Reshaping a minibinder against a gamma-glutamylcyclotransferase

We start with a 65-residue minibinder, two helices and a short tail, set against a gamma-glutamylcyclotransferase from Flavobacteriaceae. Every structure here is computed, and each verdict on binding comes from assessing those modelled interfaces, not from measurement.

Target: MPLLFSYGTLQLPNVQISLFNRFLDGEKDSLSGFKEVKLHIKDPLVVGLSEKETHIIIEPTNNAEDIVHGIIFELTETELIRADNYETDDYKRELAMFESGKEAWVYVRK

Starting binder: LEEEKRRLSVIVNRYIVRLYALQRQMRAARGDRVRYAALEAEYRAVMDEAHAPATRLFILNGYHL

The binder's first helix lays Ile16, Leu19 and Tyr20 against target Phe23. Its second runs along the target helix carrying Asn14, Ile17 and Ser18, while its tail ends with Leu65 among target Leu10, Leu19, Ala83 and Tyr86. Each mutant is built from and compared with the baseline, the best design so far.

1. Leu19Gly/Phe58Met is predicted to bind better. Gly19 hardly reaches target Phe23, but binder Gln23 and Tyr43 now pack against that ring, perhaps using the vacated room, and Tyr43 hydrogen-bonds to its backbone. Flexible Met58 keeps target Val15 and Tyr86, trading Leu19 for Ser18. Some tail hydrogen bonds to target Thr9 disappear. We cannot divide the credit, and both changes enter the baseline.

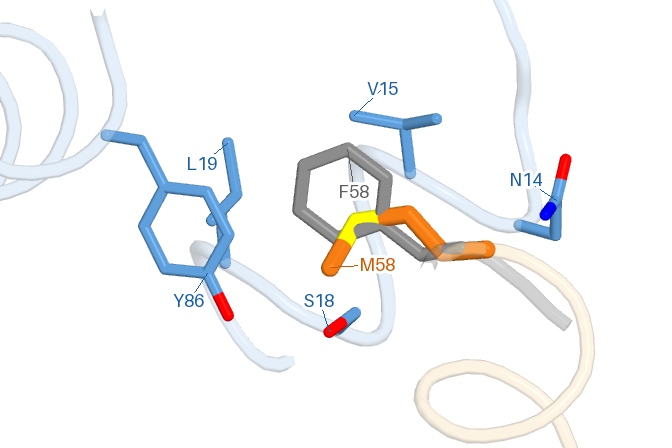
Phe58Met beside target Val15, Ser18, Leu19 and Tyr86, with the old side chain gray, the new one orange and target residues blue. Each close-up shows one of several predicted models, with close polar atoms joined by dashes; the text follows the consensus of the predictions, so the two can differ.

2. With Leu60Gln, predicted binding is far worse. Binder Leu60 has no steady target contact, yet the mutant cannot be placed reliably. The contacts offer no explanation, though the leucine may support the binder's own fold.

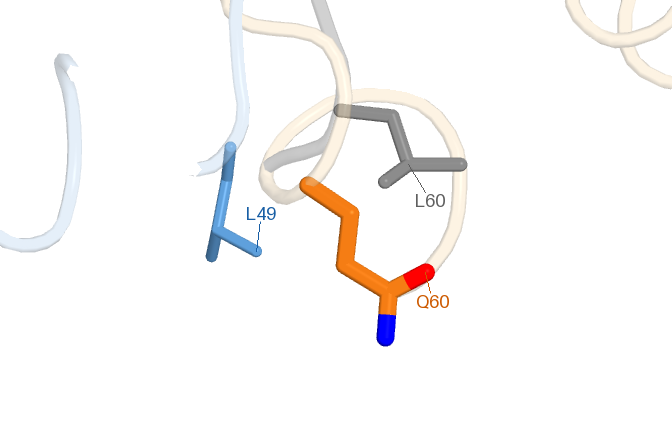
Leu60Gln near target Leu49, with the mutant laid onto the earlier pose.

3. Leu57Asp is also predicted to bind far worse. Leucine only grazes target Asn14, but with aspartate no convincing pose emerges. A charged group that favors helices poorly may be costly at this edge of the interface.

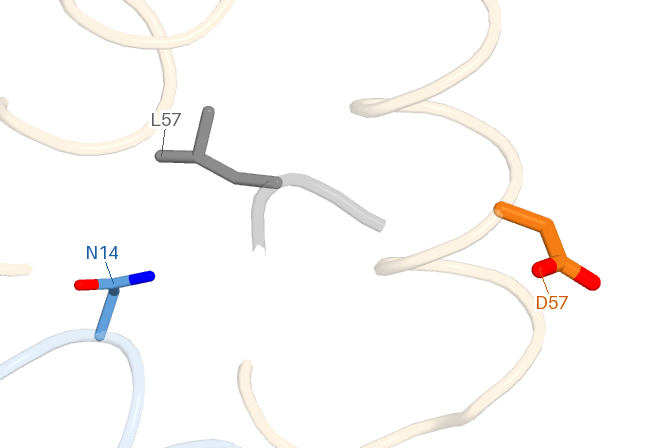
Leu57Asp beside target Asn14, overlaid on the earlier pose.

4. For Ala50Ile/Leu65Phe, the prediction is much worse binding. Position 50 still touches target Ile17, but Phe65 gives up target Glu87 and reaches Val15, Ser18 and Leu19. The pose shifts, and binder Met58 loses target Val15 and Ser18. The ring may be competing for methionine's place, although either enlargement could be responsible.

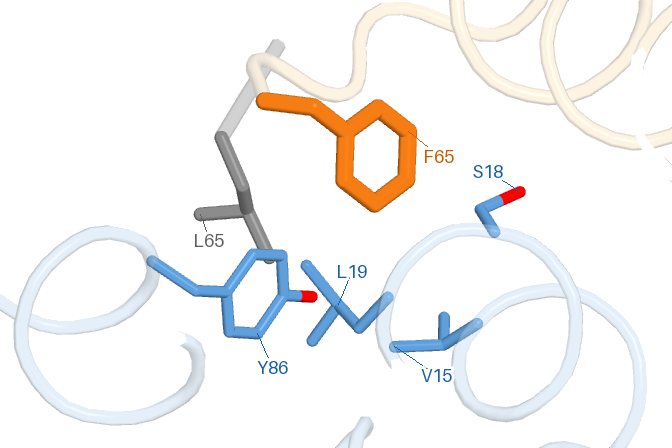
Leu65Phe near target Val15, Ser18, Leu19 and Tyr86, with the old binder laid onto the new pose.

5. Gly19Ile/Leu65Ile is predicted to bind far worse. Ile19 packs against target Phe23, while binder Gln23 and Tyr43 lose their hold there. Ile65 merely brushes target Tyr86, where leucine rested on both Tyr86 and Glu87. Either site could account for the drop.

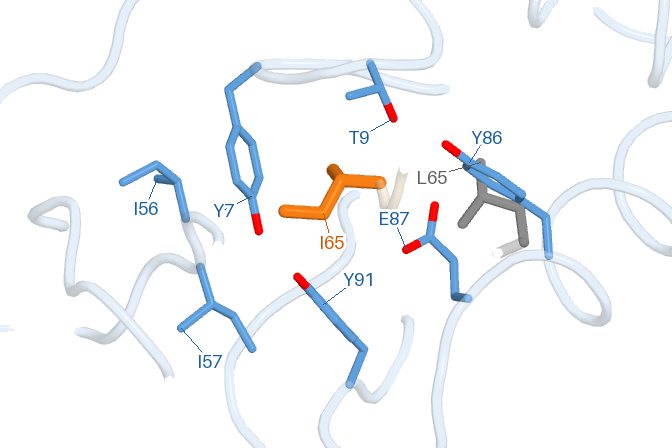
Leu65Ile near target Tyr7, Thr9, Tyr86 and Glu87, with the old binder superimposed on the new pose.

6. Tyr63Gly, by the prediction, binds better. The tyrosine lay against target Thr9, Leu12 and Val15, whereas glycine only skims Thr9 and Tyr86. However, binder His64 gains packing on target Tyr7 and a backbone hydrogen bond with Thr9, and binder Val12 meets target Asn14. A smaller, more flexible residue probably lets the tail settle. This becomes the baseline.

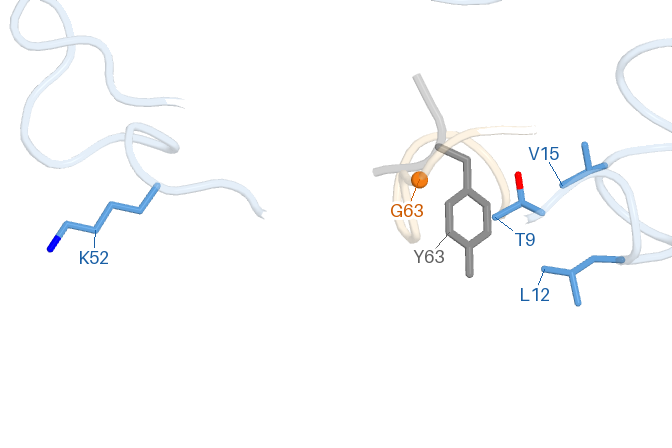
Tyr63Gly beside target Thr9, Leu12 and Val15.

7. Ile16Val/Tyr20Phe leaves predicted binding about the same. Val16 keeps target Pro13 and Phe23, and Phe20 keeps Phe23 while losing Pro13. Isoleucine's extra carbon and tyrosine's hydroxyl seem dispensable together, but the baseline stays.

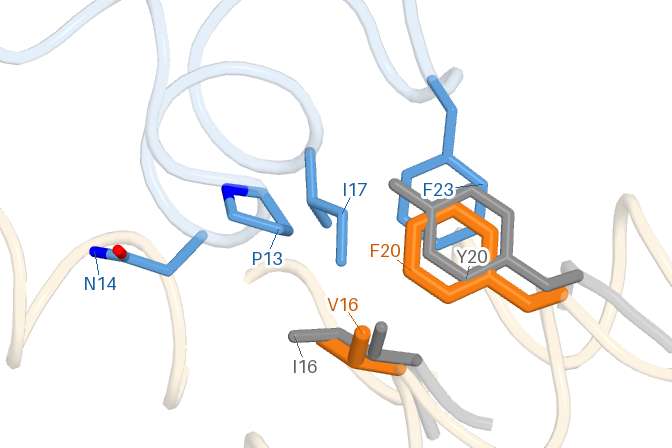
Ile16Val/Tyr20Phe near target Pro13, Asn14, Ile17 and Phe23.

8. Next comes Leu1Ser/Val17Glu, which is predicted to bind better. Neither binder position holds a steady target contact before or after, so contacts do not explain the gain. Polar residues may simply suit these sites away from the interface. Both changes carry forward.

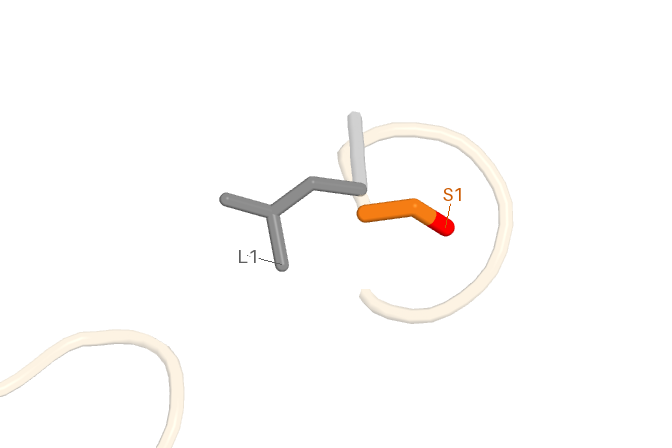
Leu1Ser, with no target residue close enough to draw.

9. Leu57Asp, tried on this newer baseline, is predicted to bind worse. This time there is a pose, with aspartate hydrogen-bonding to target Asn14 where leucine packed against it. That bond presumably fails to repay the lost packing and the cost of taking a charge out of water.

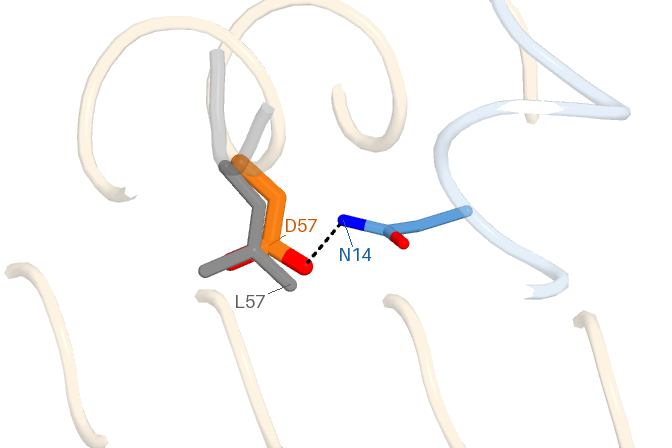
Leu57Asp next to target Asn14.

10. Predicted binding is far worse for Tyr20His/Ala54Glu, and no dependable pose is found. In the baseline, Tyr20 covers target Phe23 and Ala54 sits against target Asn14 and Ile17. Glutamate may be too large and charged for alanine's spot, but this pair alone cannot tell us.

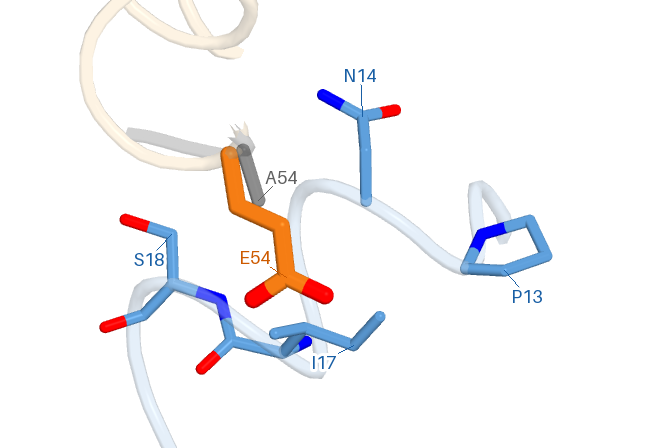
Ala54Glu near target Asn14, Ile17 and Ser18, with the mutant placed on the earlier pose.

11. Ile16Met/Tyr20Leu is expected to bind much worse. Both positions keep their partners, target Pro13 and Phe23 for the first and Phe23 for the second, yet binder Met47 loses target Ile17 and Arg22. The altered shapes may disturb how the neighboring helix sits, even though both residues are hydrophobic.

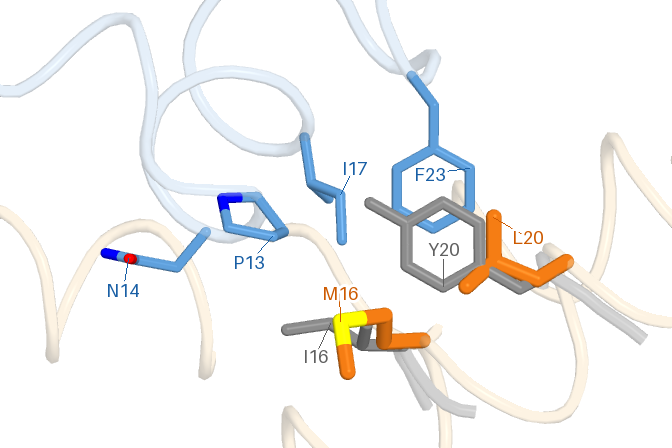
Ile16Met/Tyr20Leu beside target Pro13, Ile17 and Phe23.

12. With Gln23Phe/Tyr43Ile, the binder is predicted to bind far worse. Neither new side chain keeps steady contact with the target. Both packing contacts on target Phe23 vanish, along with the hydrogen bond to its backbone, which isoleucine's side chain cannot supply. That combined loss is the likely cause.

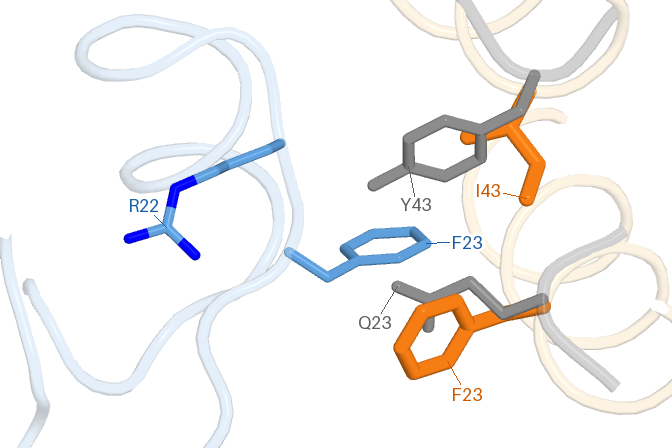
Gln23Phe/Tyr43Ile near target Arg22 and Phe23.

13. The prediction for Gly19Asp/Gly63Ser is far worse binding. Ser63 adds packing on target Thr9 and a hydrogen bond to target Tyr86 through its backbone. Asp19 contacts target Phe23, and binder Gln23 and Tyr43 let go, just as with isoleucine. That repetition suggests crowding at position 19, without clearing the serine.

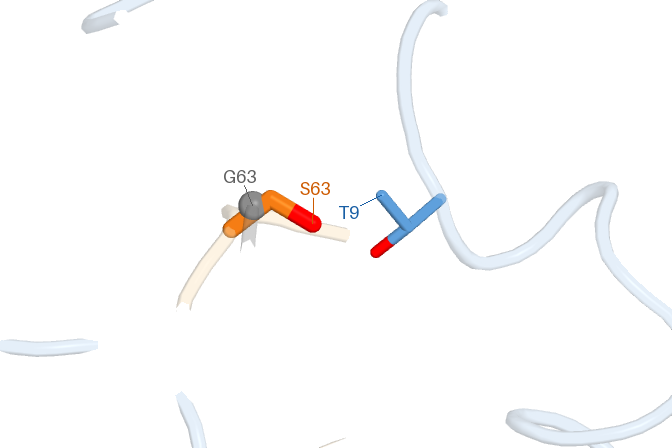
Gly63Ser beside target Thr9.

14. Met47Leu/Leu65Ala makes no real difference to predicted binding. Leu47 keeps target Arg22 and Phe23 but drops Ile17 and Asn21, and the Gln23 contact and Tyr43 hydrogen bond from the binder also go. Ala65 leaves leucine's hydrophobic pocket for target Tyr7 and Tyr91, retaining its backbone hydrogen bonds to Ser6, Gly8 and Glu87. That anchoring may be why the losses are tolerated. The baseline stands.

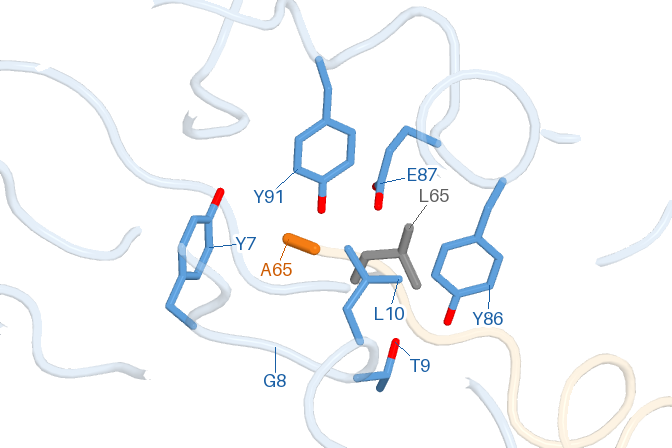
Leu65Ala among target Tyr7, Gly8, Leu10, Glu87 and Tyr91.

15. Tyr20His on its own is predicted to bind about as well as the baseline, and is not kept. Histidine's flat ring packs on target Phe23 as tyrosine's does. This points to Ala54Glu, alone or in combination, as the trouble in mutant 10.

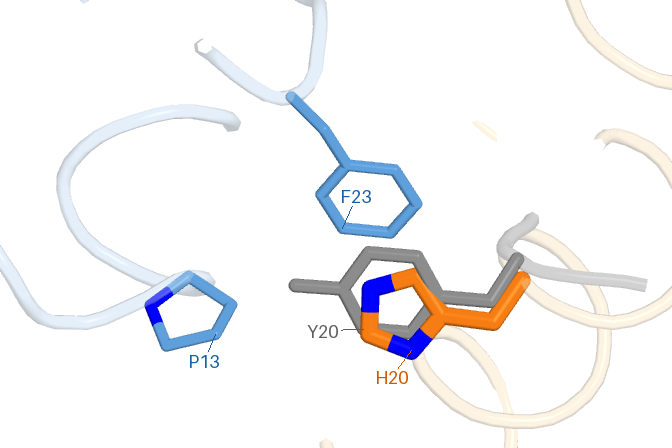
Tyr20His near target Pro13 and Phe23.

16. For Ile16Leu/Asp48Ser, predicted binding is worse. Leu16 still touches target Pro13 and Phe23, while Ser48 loses aspartate's faint contact with target Asn21. Position 16 may prefer the branching close to the backbone that isoleucine and valine share, but the serine could equally be responsible.

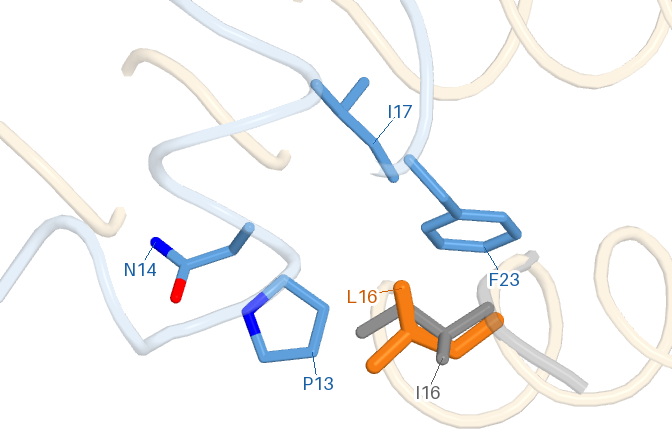
Ile16Leu beside target Pro13, Ile17 and Phe23.

17. Leu57His is predicted to bind worse. Like aspartate, histidine exchanges leucine's packing on target Asn14 for a hydrogen bond. Nonpolar contact seems the better fit here, even against a polar partner.

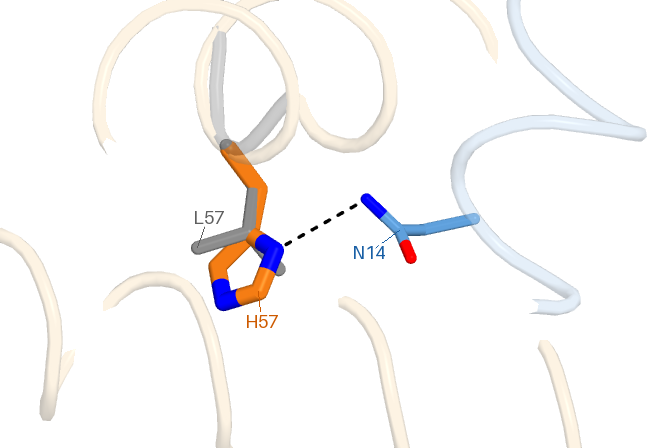
Leu57His next to target Asn14.

The best design overall is mutant 8, carrying Leu1Ser/Val17Glu/Leu19Gly/Phe58Met/Tyr63Gly. It is predicted to bind far better than the start, with a confidently modelled interface.

Final binder: SEEEKRRLSVIVNRYIERGYALQRQMRAARGDRVRYAALEAEYRAVMDEAHAPATRLMILNGGHL

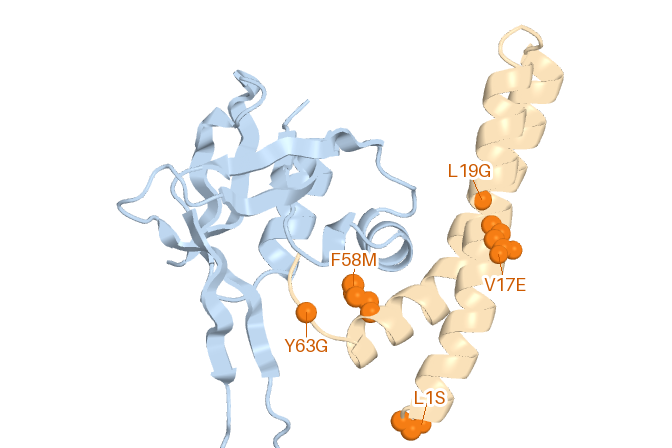
The final complex, with the target pale blue, the binder pale orange and side chains that differ from the start as orange spheres.

So what does this target want? Around its Phe23, the predictions favor binder Gln23 and Tyr43, with glycine leaving room at 19, isoleucine or valine at 16, and a ring at 20. Along the target helix, they favor small Ala50 and Ala54 against Ile17, nonpolar Leu57 against Asn14, and Met58 against Val15 and Tyr86, with Met47 reaching Ile17 and Arg22. Binder His51 and Thr55 hydrogen-bond to target Ser18, though neither is varied here.

In the tail, the predictions favor glycine at 63 and a backbone free to hydrogen-bond with target Ser6, Gly8, Thr9 and Glu87, ending in leucine or possibly alanine. Away from the interface, they favor the polar pair Ser1 and Glu17.

The clearest things to avoid are polar replacements for binder Leu57 and Leu60. Paired changes also caution against refilling position 19, enlarging 50 or 54, replacing Gln23 and Tyr43 together with hydrophobic residues, and ending on phenylalanine or isoleucine.